Client: The target is the ribosomal processing cysteine protease Prp from a Tissierellia bacterium: MLNIKLIKSKDFFTGLFISGHAFMGEPGEDIVCASVSTLGITLANYLVEVLKISEEMLGIHAIENDEASILSINIEDENIIEKNEVQNGFKFFEIGMISLLEDYSEYIELIYQEV

My starting design is a 94-residue minibinder: SSDRITREELDRYFARFRELAERAADDPEAKAELEEVVRRLFEALDRSGQLGGLPPAFPRIMLAGINLFPDNPEILEILLEDMGALLKFILFPH

The two are predicted to dock like this:
Amino acid sequence: MLNIKLIKSKDFFTGLFISGHAFMGEPGEDIVCASVSTLGITLANYLVEVLKISEEMLGIHAIENDEASILSINIEDENIIEKNEVQNGFKFFEIGMISLLEDYSEYIELIYQEV
Amino acid sequence: SSDRITREELDRYFARFRELAERAADDPEAKAELEEVVRRLFEALDRSGQLGGLPPAFPRIMLAGINLFPDNPEILEILLEDMGALLKFILFPH
């Protein structure tokens, strides 16, 4: 089971938390893990490499090992959060997760957390 | 039944996607062709029976990215590179 949390404040996305196994060991589950991981990594790469926002300002934390994978983004700076380009990155991630849920709802839990 | 898409053919599809993405911000015809060639790839994968290893969401995700970021060729390049690597992993896992 992959657990995805999208974090919002005052109608802005402010962060993301992905947790679960990078490998589930079953055919088909590898594809779901790979798809969610790709979406998360694409968002992180967009924010860092295209928008030139430091990993420190994004609160990026990534852990991958044999037992679990964690990716988190937590942005506290309102000037960064309010940029349309930042919000569009999170919106793309959200669209990707909603699309995957249409096909893989048994493997993915998506929740929203207001802060 | 159709011929299976090879790794080299997939690479050529993604090279074409990147070429079109460079123009999509300023050229609506390039954007429309990018969308069409994405659809053609997945239709070819469907005809060849290769879609059994792919989420049906993949073409929707690629098209959503193209439509959300028409004015930003850098994000389209990242999206296409990352989705291309993912498709290769799924289709040719070894």

Where do they meet?

Consultant: Binder helices 3 and 4 and nearby loops cover a helical target surface, including nonpolar Ile31, Tyr46, Phe92 and Leu100, polar Thr42, and acidic Glu102 and Asp103. All structures and binding outcomes here are computed, not measured. Each variant mutates the parent, the best binder so far, and is compared with it.

Client: What does p.Arg60Asn + p.Gly65Lys do? Arg60 forms salt bridges with target Glu102 and Asp103 and hydrogen-bonds to Ser99's backbone; Gly65 grazes target Phe92.

Consultant: The variant ranks worse, with no reliable placement on the target. Losing the positive charge at 60 or crowding position 65 could be responsible.

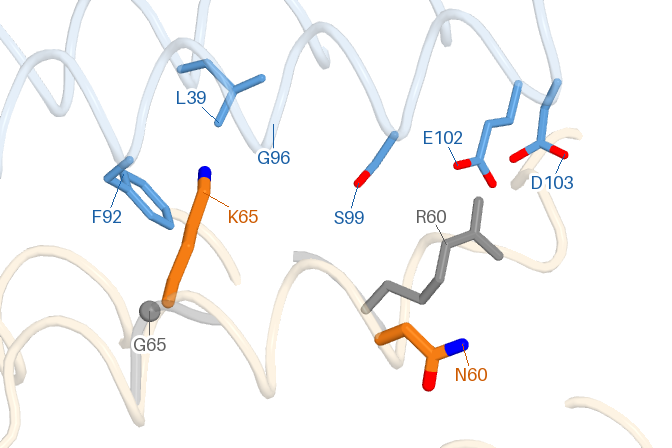
p.Arg60Asn + p.Gly65Lys overlaid on the parent's pose near target Phe92, Glu102 and Asp103, with old side chains gray, new ones orange and target residues blue. The close-ups each come from a single predicted structure, whose polar contacts are dashed; a bond that most other predictions lack is treated as absent in the text.

Client: And p.Asn72Arg + p.Glu74Lys? Asn72 skims target Tyr46 and Val50, and Glu74 rests against Val50.

Consultant: It is a poorer predicted binder, and its pose is uncertain. Two long, positive side chains may suit this largely nonpolar patch badly.

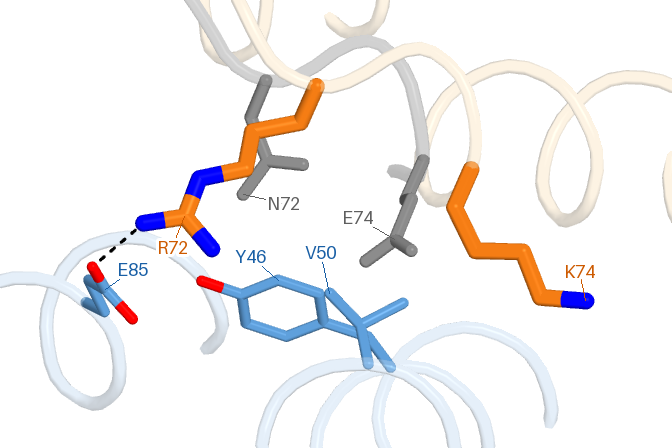
p.Asn72Arg + p.Glu74Lys near target Tyr46 and Val50.

Client: What about p.Glu74Gly + p.Ile75Met, where Glu74 meets target Val50 and Ile75 meets target Tyr46?

Consultant: Predicted binding is greatly improved, and this becomes the parent. Gly74 hardly reaches Val50, but Met75 touches both Tyr46 and target Phe92. Binder Phe69 gains Tyr46 too, although Arg60 loses target Asp103. Flexible methionine plausibly fills the space between the aromatic rings, but removing the glutamate may also contribute.

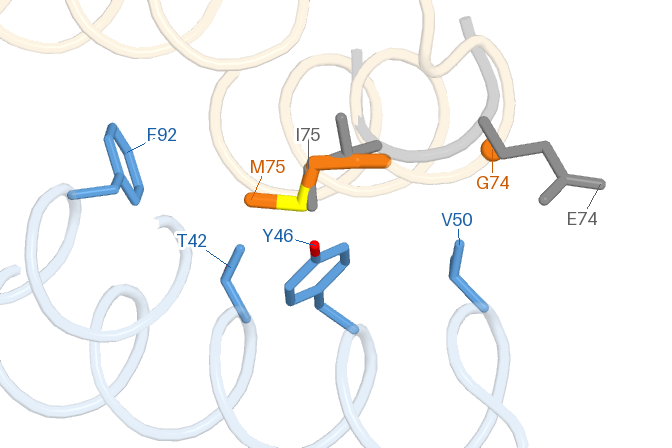
p.Glu74Gly + p.Ile75Met with target Tyr46, Val50 and Phe92.

Client: Consider p.Ala57Phe + p.Leu79Val. Ala57 sits against target Ser99 and Leu100, and Leu79 against target Phe92.

Consultant: This comes out behind in the prediction. Phe57 reaches target Leu39, Gly96 and Leu100, and Val79 retains Phe92, but binder Pro55 leaves target Ile31. The added ring may displace the neighboring loop.

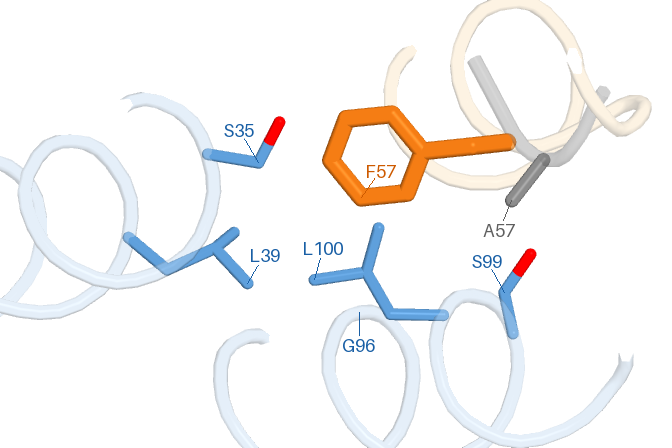
p.Ala57Phe among target Leu39, Gly96 and Leu100.

Client: How does p.Gly74Glu + p.Met75Leu fare? Gly74 just brushes target Val50, while Met75 spans target Tyr46 and Phe92.

Consultant: It ranks far worse. Glu74 regains Val50, Leu75 touches only Tyr46, and binder Phe69 loses Tyr46. Like isoleucine, branched leucine misses Phe92, suggesting that methionine's reach matters, though the glutamate's return clouds the comparison.

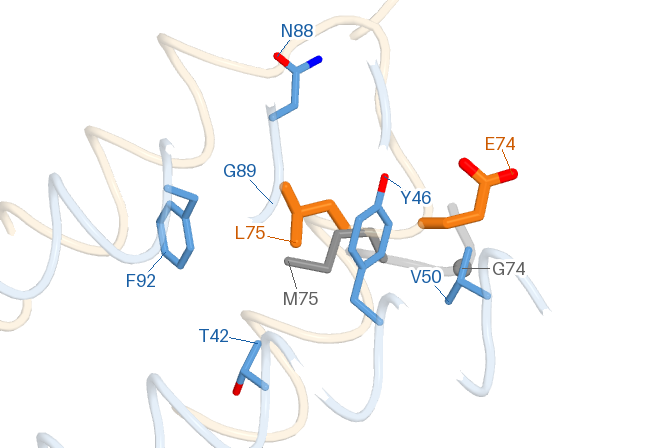
p.Gly74Glu + p.Met75Leu beside target Tyr46, Val50 and Phe92.

Client: What of p.Phe69His + p.Ile90Lys? Phe69 nestles among target Tyr46, Asn88 and Phe92; Ile90 touches target Ile31.

Consultant: Predicted binding is sharply reduced. His69 makes no lasting contact, while Lys90 still meets Ile31 and binder Asn72 picks up a hydrogen bond to Tyr46. Both mutations put polar groups against nonpolar surface, a likely cost.

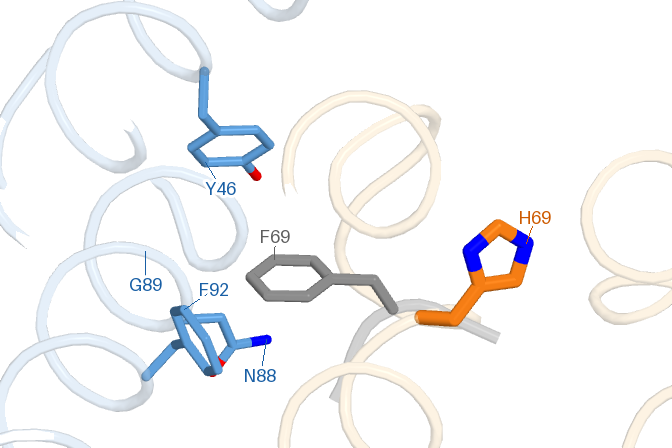
p.Phe69His near target Tyr46, Asn88 and Phe92.

Client: And p.Leu68Ile + p.Ile78Leu? Leu68 contacts target Lys91 and Phe92, and Ile78 contacts target Thr42 and Asn45.

Consultant: The variant is a better predicted binder and takes over as parent. Ile68 trades Lys91 for target Asn88, Leu78 adds target Tyr46, and binder Arg60 regains target Asp103 and the Ser99 backbone. Moving the side-chain branches probably refines the fit, though neither mutation can be credited alone.

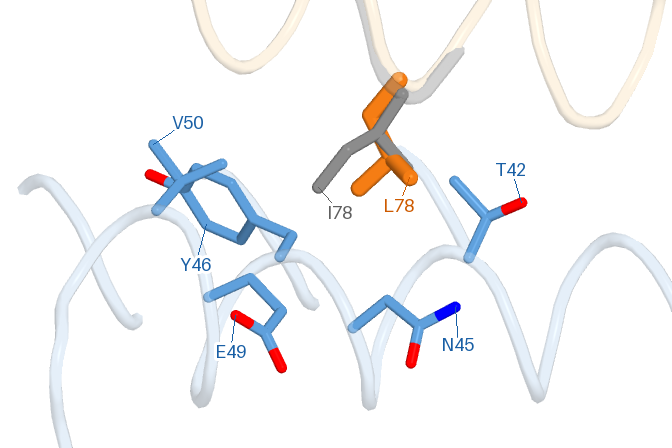
p.Ile78Leu against target Thr42, Asn45 and Tyr46.

Client: Take p.Pro56Arg + p.Phe69Leu. Pro56 leans on target Asp103, and Phe69 on target Tyr46, Asn88 and Phe92.

Consultant: It falls far behind in the prediction. Arg56 makes a backbone hydrogen bond to Asp103 but no salt bridge, and Leu69 keeps only Asn88. Hydrophobicity alone seems insufficient at 69, although losing proline may also loosen the loop.

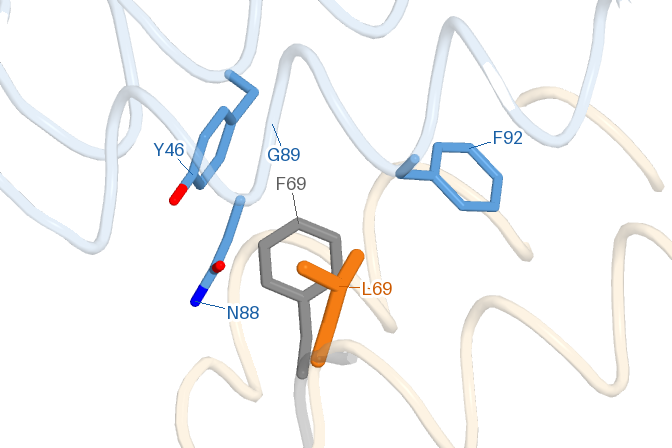
p.Phe69Leu with target Tyr46, Asn88 and Phe92.

Client: What happens with p.Leu78Tyr + p.Leu86Glu? Leu78 covers target Thr42, Asn45 and Tyr46; Leu86 touches target Ala34.

Consultant: It is a much poorer predicted binder, without a dependable pose. Tyrosine may be too bulky at 78, or glutamate may sit badly beside Ala34.

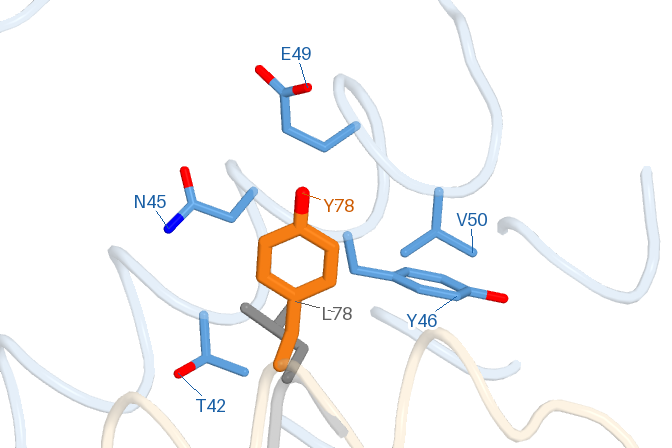
p.Leu78Tyr near target Thr42, Asn45 and Tyr46.

Client: And p.Pro55Ala + p.Leu79Ile, with Pro55 against target Ile31 and Tyr104, and Leu79 against target Phe92?

Consultant: Predicted binding is essentially unchanged, so the parent stays. Ala55 loses steady contact, but binder Leu54 takes over Ile31 and Tyr104, and Gly53 hydrogen-bonds to Tyr104 through its backbone. Ile79 keeps Phe92. The loop apparently compensates by rearranging.

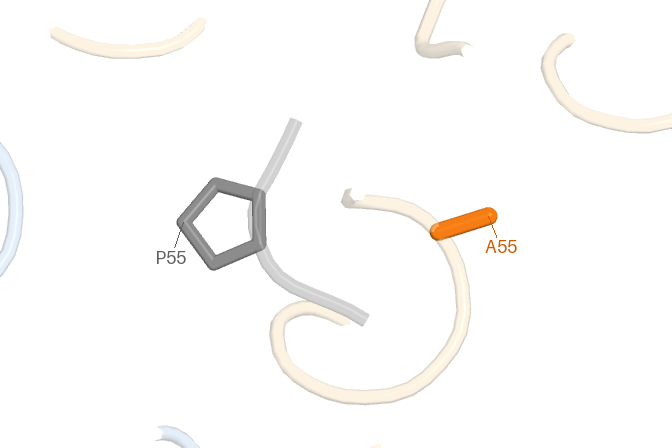
p.Pro55Ala, with the old binder overlaid on the new pose and no target residue near enough to draw.

Client: How about p.Ile68Ala + p.Met75Ala? Ile68 touches target Asn88 and Phe92; Met75 touches target Tyr46 and Phe92.

Consultant: The pair is expected to hurt. Ala68 keeps only Phe92 and Ala75 only Tyr46, while binder Arg60 loses target Ser99 and Asp103. Trimming both probably leaves space unfilled around Phe92.

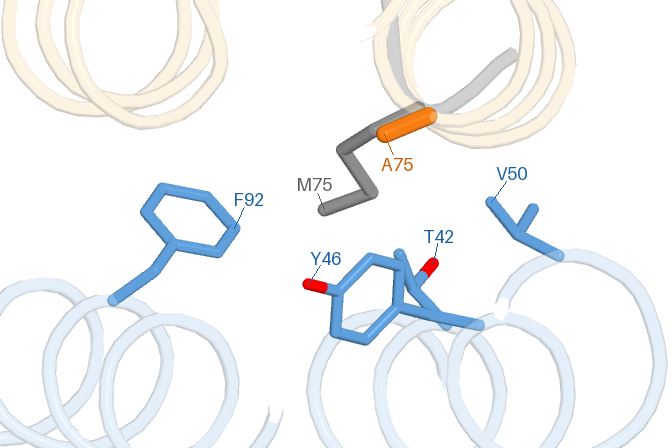
p.Met75Ala beside target Tyr46 and Phe92.

Client: What about p.Phe58Leu + p.Ile61Leu? Phe58 grazes target Ser35, while Ile61 fits against target Phe92, Gly96, Ser99 and Leu100.

Consultant: That ranks much worse. Leu58 has no persistent contact, Leu61 loses Ser99 and Leu100, and binder Arg60 again loses Ser99 and target Asp103. Isoleucine's shape may seat helix 3, though Phe58 could also support the fold.

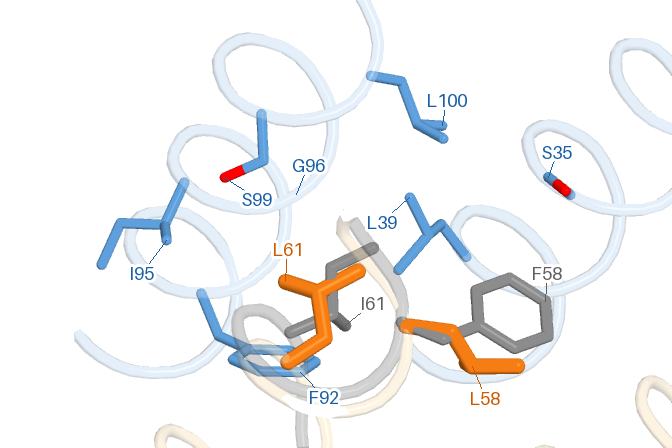
p.Phe58Leu + p.Ile61Leu near target Ser35, Gly96 and Leu100.

Client: And p.Ile61Met + p.Asn72Phe? Ile61 has those same partners, and Asn72 lightly touches target Tyr46 and Val50.

Consultant: Predicted binding is greatly reduced, and no trustworthy pose emerges. Methionine may fit poorly at 61, or phenylalanine may disturb the loop at 72.

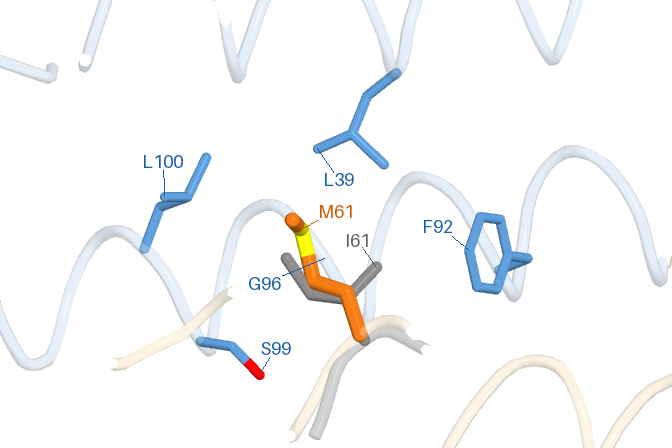
p.Ile61Met near target Phe92, Gly96 and Leu100.

Client: Consider p.Arg60Lys + p.Leu86Asp. Arg60 engages target Glu102, Asp103 and the Ser99 backbone; Leu86 meets target Ala34.

Consultant: It ranks about level with the parent, which is retained. Lys60 keeps only the Glu102 salt bridge, while Asp86 hydrogen-bonds to target Thr38. Either both are tolerated or the new bond offsets the losses.

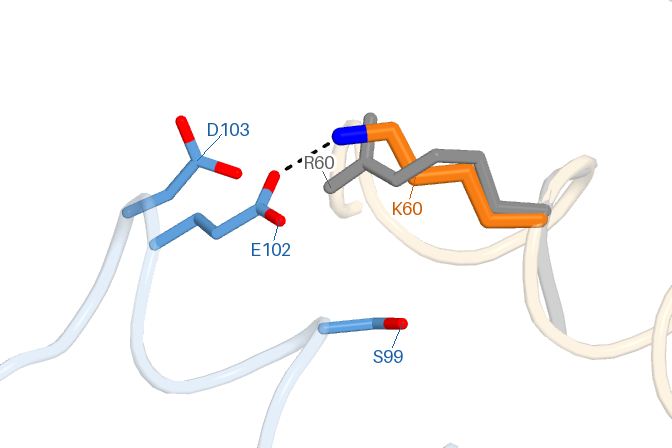
p.Arg60Lys with target Ser99, Glu102 and Asp103.

Client: What does p.Ala57Tyr + p.Asp82Pro do? Ala57 adjoins target Ser99 and Leu100, and Asp82 hydrogen-bonds to target Thr42.

Consultant: It is expected to hurt badly, and its placement is unresolved. Proline cannot make that side-chain bond and may distort helix 4, while tyrosine could crowd position 57.

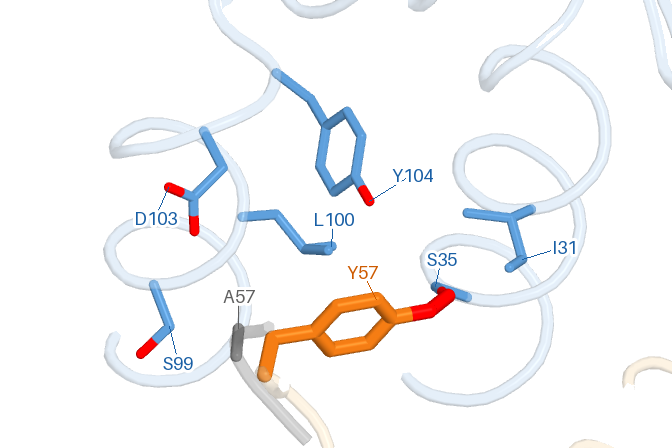
p.Ala57Tyr near target Ser99, Leu100 and Asp103.

Client: And p.Gly65Leu + p.Phe69Ser? Gly65 skims target Phe92; Phe69 contacts target Tyr46, Asn88 and Phe92.

Consultant: The prediction puts it far behind, with no credible pose. Serine removes the ring, and leucine adds bulk where the helices probably approach closely. Either could suffice.

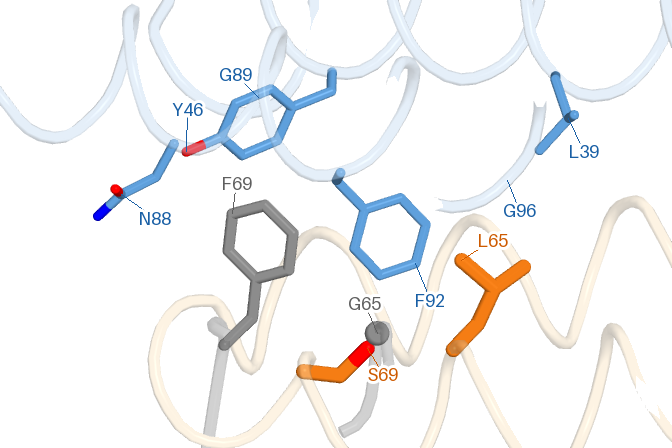
p.Gly65Leu + p.Phe69Ser near target Tyr46, Asn88 and Phe92.

Client: How does p.Ile68Ala + p.Leu78Thr fare? Ile68 meets target Asn88 and Phe92, and Leu78 meets target Thr42, Asn45 and Tyr46.

Consultant: It is a far poorer predicted binder. Ala68 loses steady contact, Thr78 gives up Asn45, and binder Phe69 loses Tyr46. Smaller side chains likely weaken the packing on both sides of the aromatic patch.

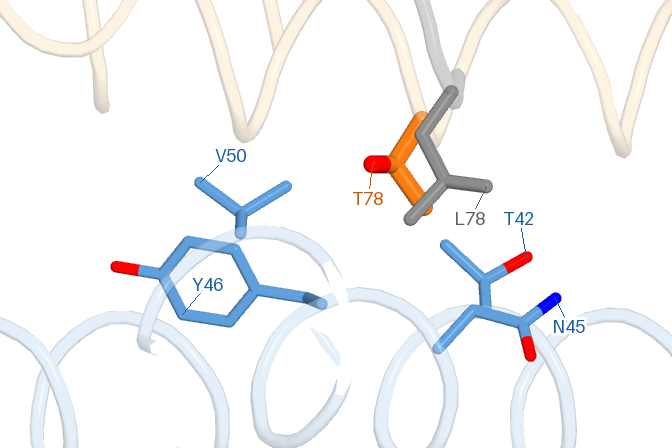
p.Leu78Thr beside target Thr42, Asn45 and Tyr46.

Client: What of p.Ala64Thr + p.Leu78Ile? Ala64 brushes target Phe92 and Ile95; Leu78 lies over target Thr42, Asn45 and Tyr46.

Consultant: Predicted binding is strongly reduced. Thr64 presses against Ile95, and Ile78 swaps Tyr46 for target Val50. Binder Ile68 loses target Asn88, and Arg60 loses target Ser99 and Asp103. Threonine may nudge helix 3 away, adding to any cost of restoring isoleucine.

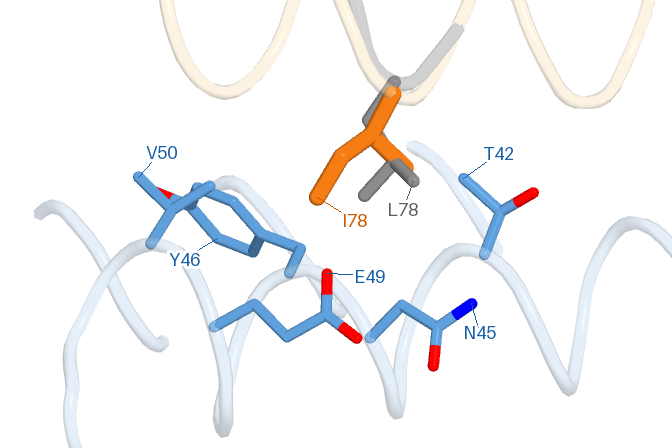
p.Leu78Ile with target Asn45, Tyr46 and Val50.

Client: And p.Arg60Lys + p.Phe69Tyr? Arg60 holds target Ser99, Glu102 and Asp103, while Phe69 sits among target Tyr46, Asn88 and Phe92.

Consultant: It ranks far worse. Lys60 again keeps only Glu102. Tyr69 preserves the ring's contacts and adds hydrogen bonds to the backbone of target Asn88 and Gly89, so contacts alone explain little. Since Lys60 was tolerated alongside Asp86, suspicion falls on burying the hydroxyl, without proof.

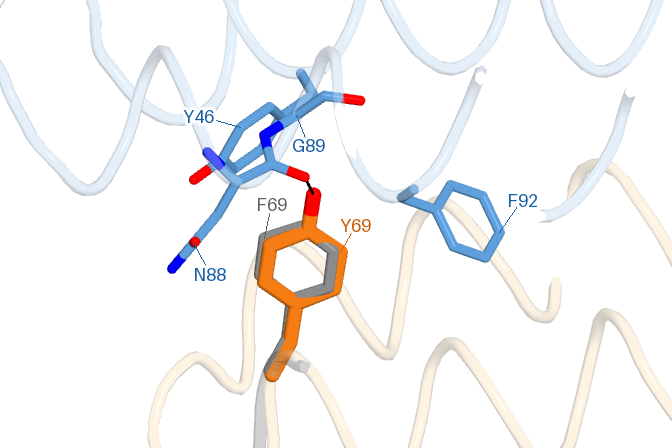
p.Phe69Tyr among target Tyr46, Asn88, Gly89 and Phe92.

Client: Which design is best overall?

Consultant: The one carrying p.Leu68Ile + p.Glu74Gly + p.Ile75Met + p.Ile78Leu. It ranks far better than the start and has a confidently predicted interface: SSDRITREELDRYFARFRELAERAADDPEAKAELEEVVRRLFEALDRSGQLGGLPPAFPRIMLAGINIFPDNPGMLELLLEDMGALLKFILFPH

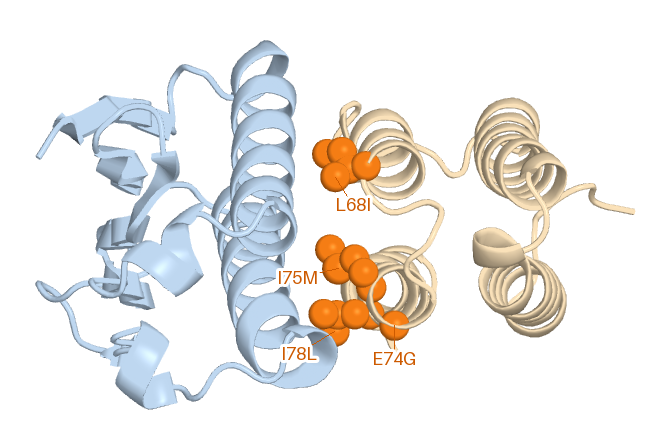
The final complex, with the target pale blue, the binder pale orange and side chains differing from the start as orange spheres.

Client: So what does this target want from a binder?

Consultant: The predictions favor closely fitted nonpolar side chains around target Tyr46 and Phe92: binder Phe69, long, flexible Met75 beside Gly74, Ile68, Leu78, and leucine or isoleucine at 79. Binder Ile61 and small Ala57 cover the target's Gly96 to Leu100 stretch. Polar support comes from binder Asp82 at target Thr42 and a positive residue at 60 facing target Glu102, with arginine also reaching Asp103. Binder positions 55 and 86 appear more forgiving.

Because mutations come in pairs, individual preferences remain inferences. The predictions argue against replacing Phe69 or Ile61, even conservatively, enlarging positions 57, 64, 65 or 72, shrinking 68, 75 or 78, and putting proline at 82. Extra hydrogen bonds do not guarantee better predicted binding; shape around the target's aromatic rings appears to matter more.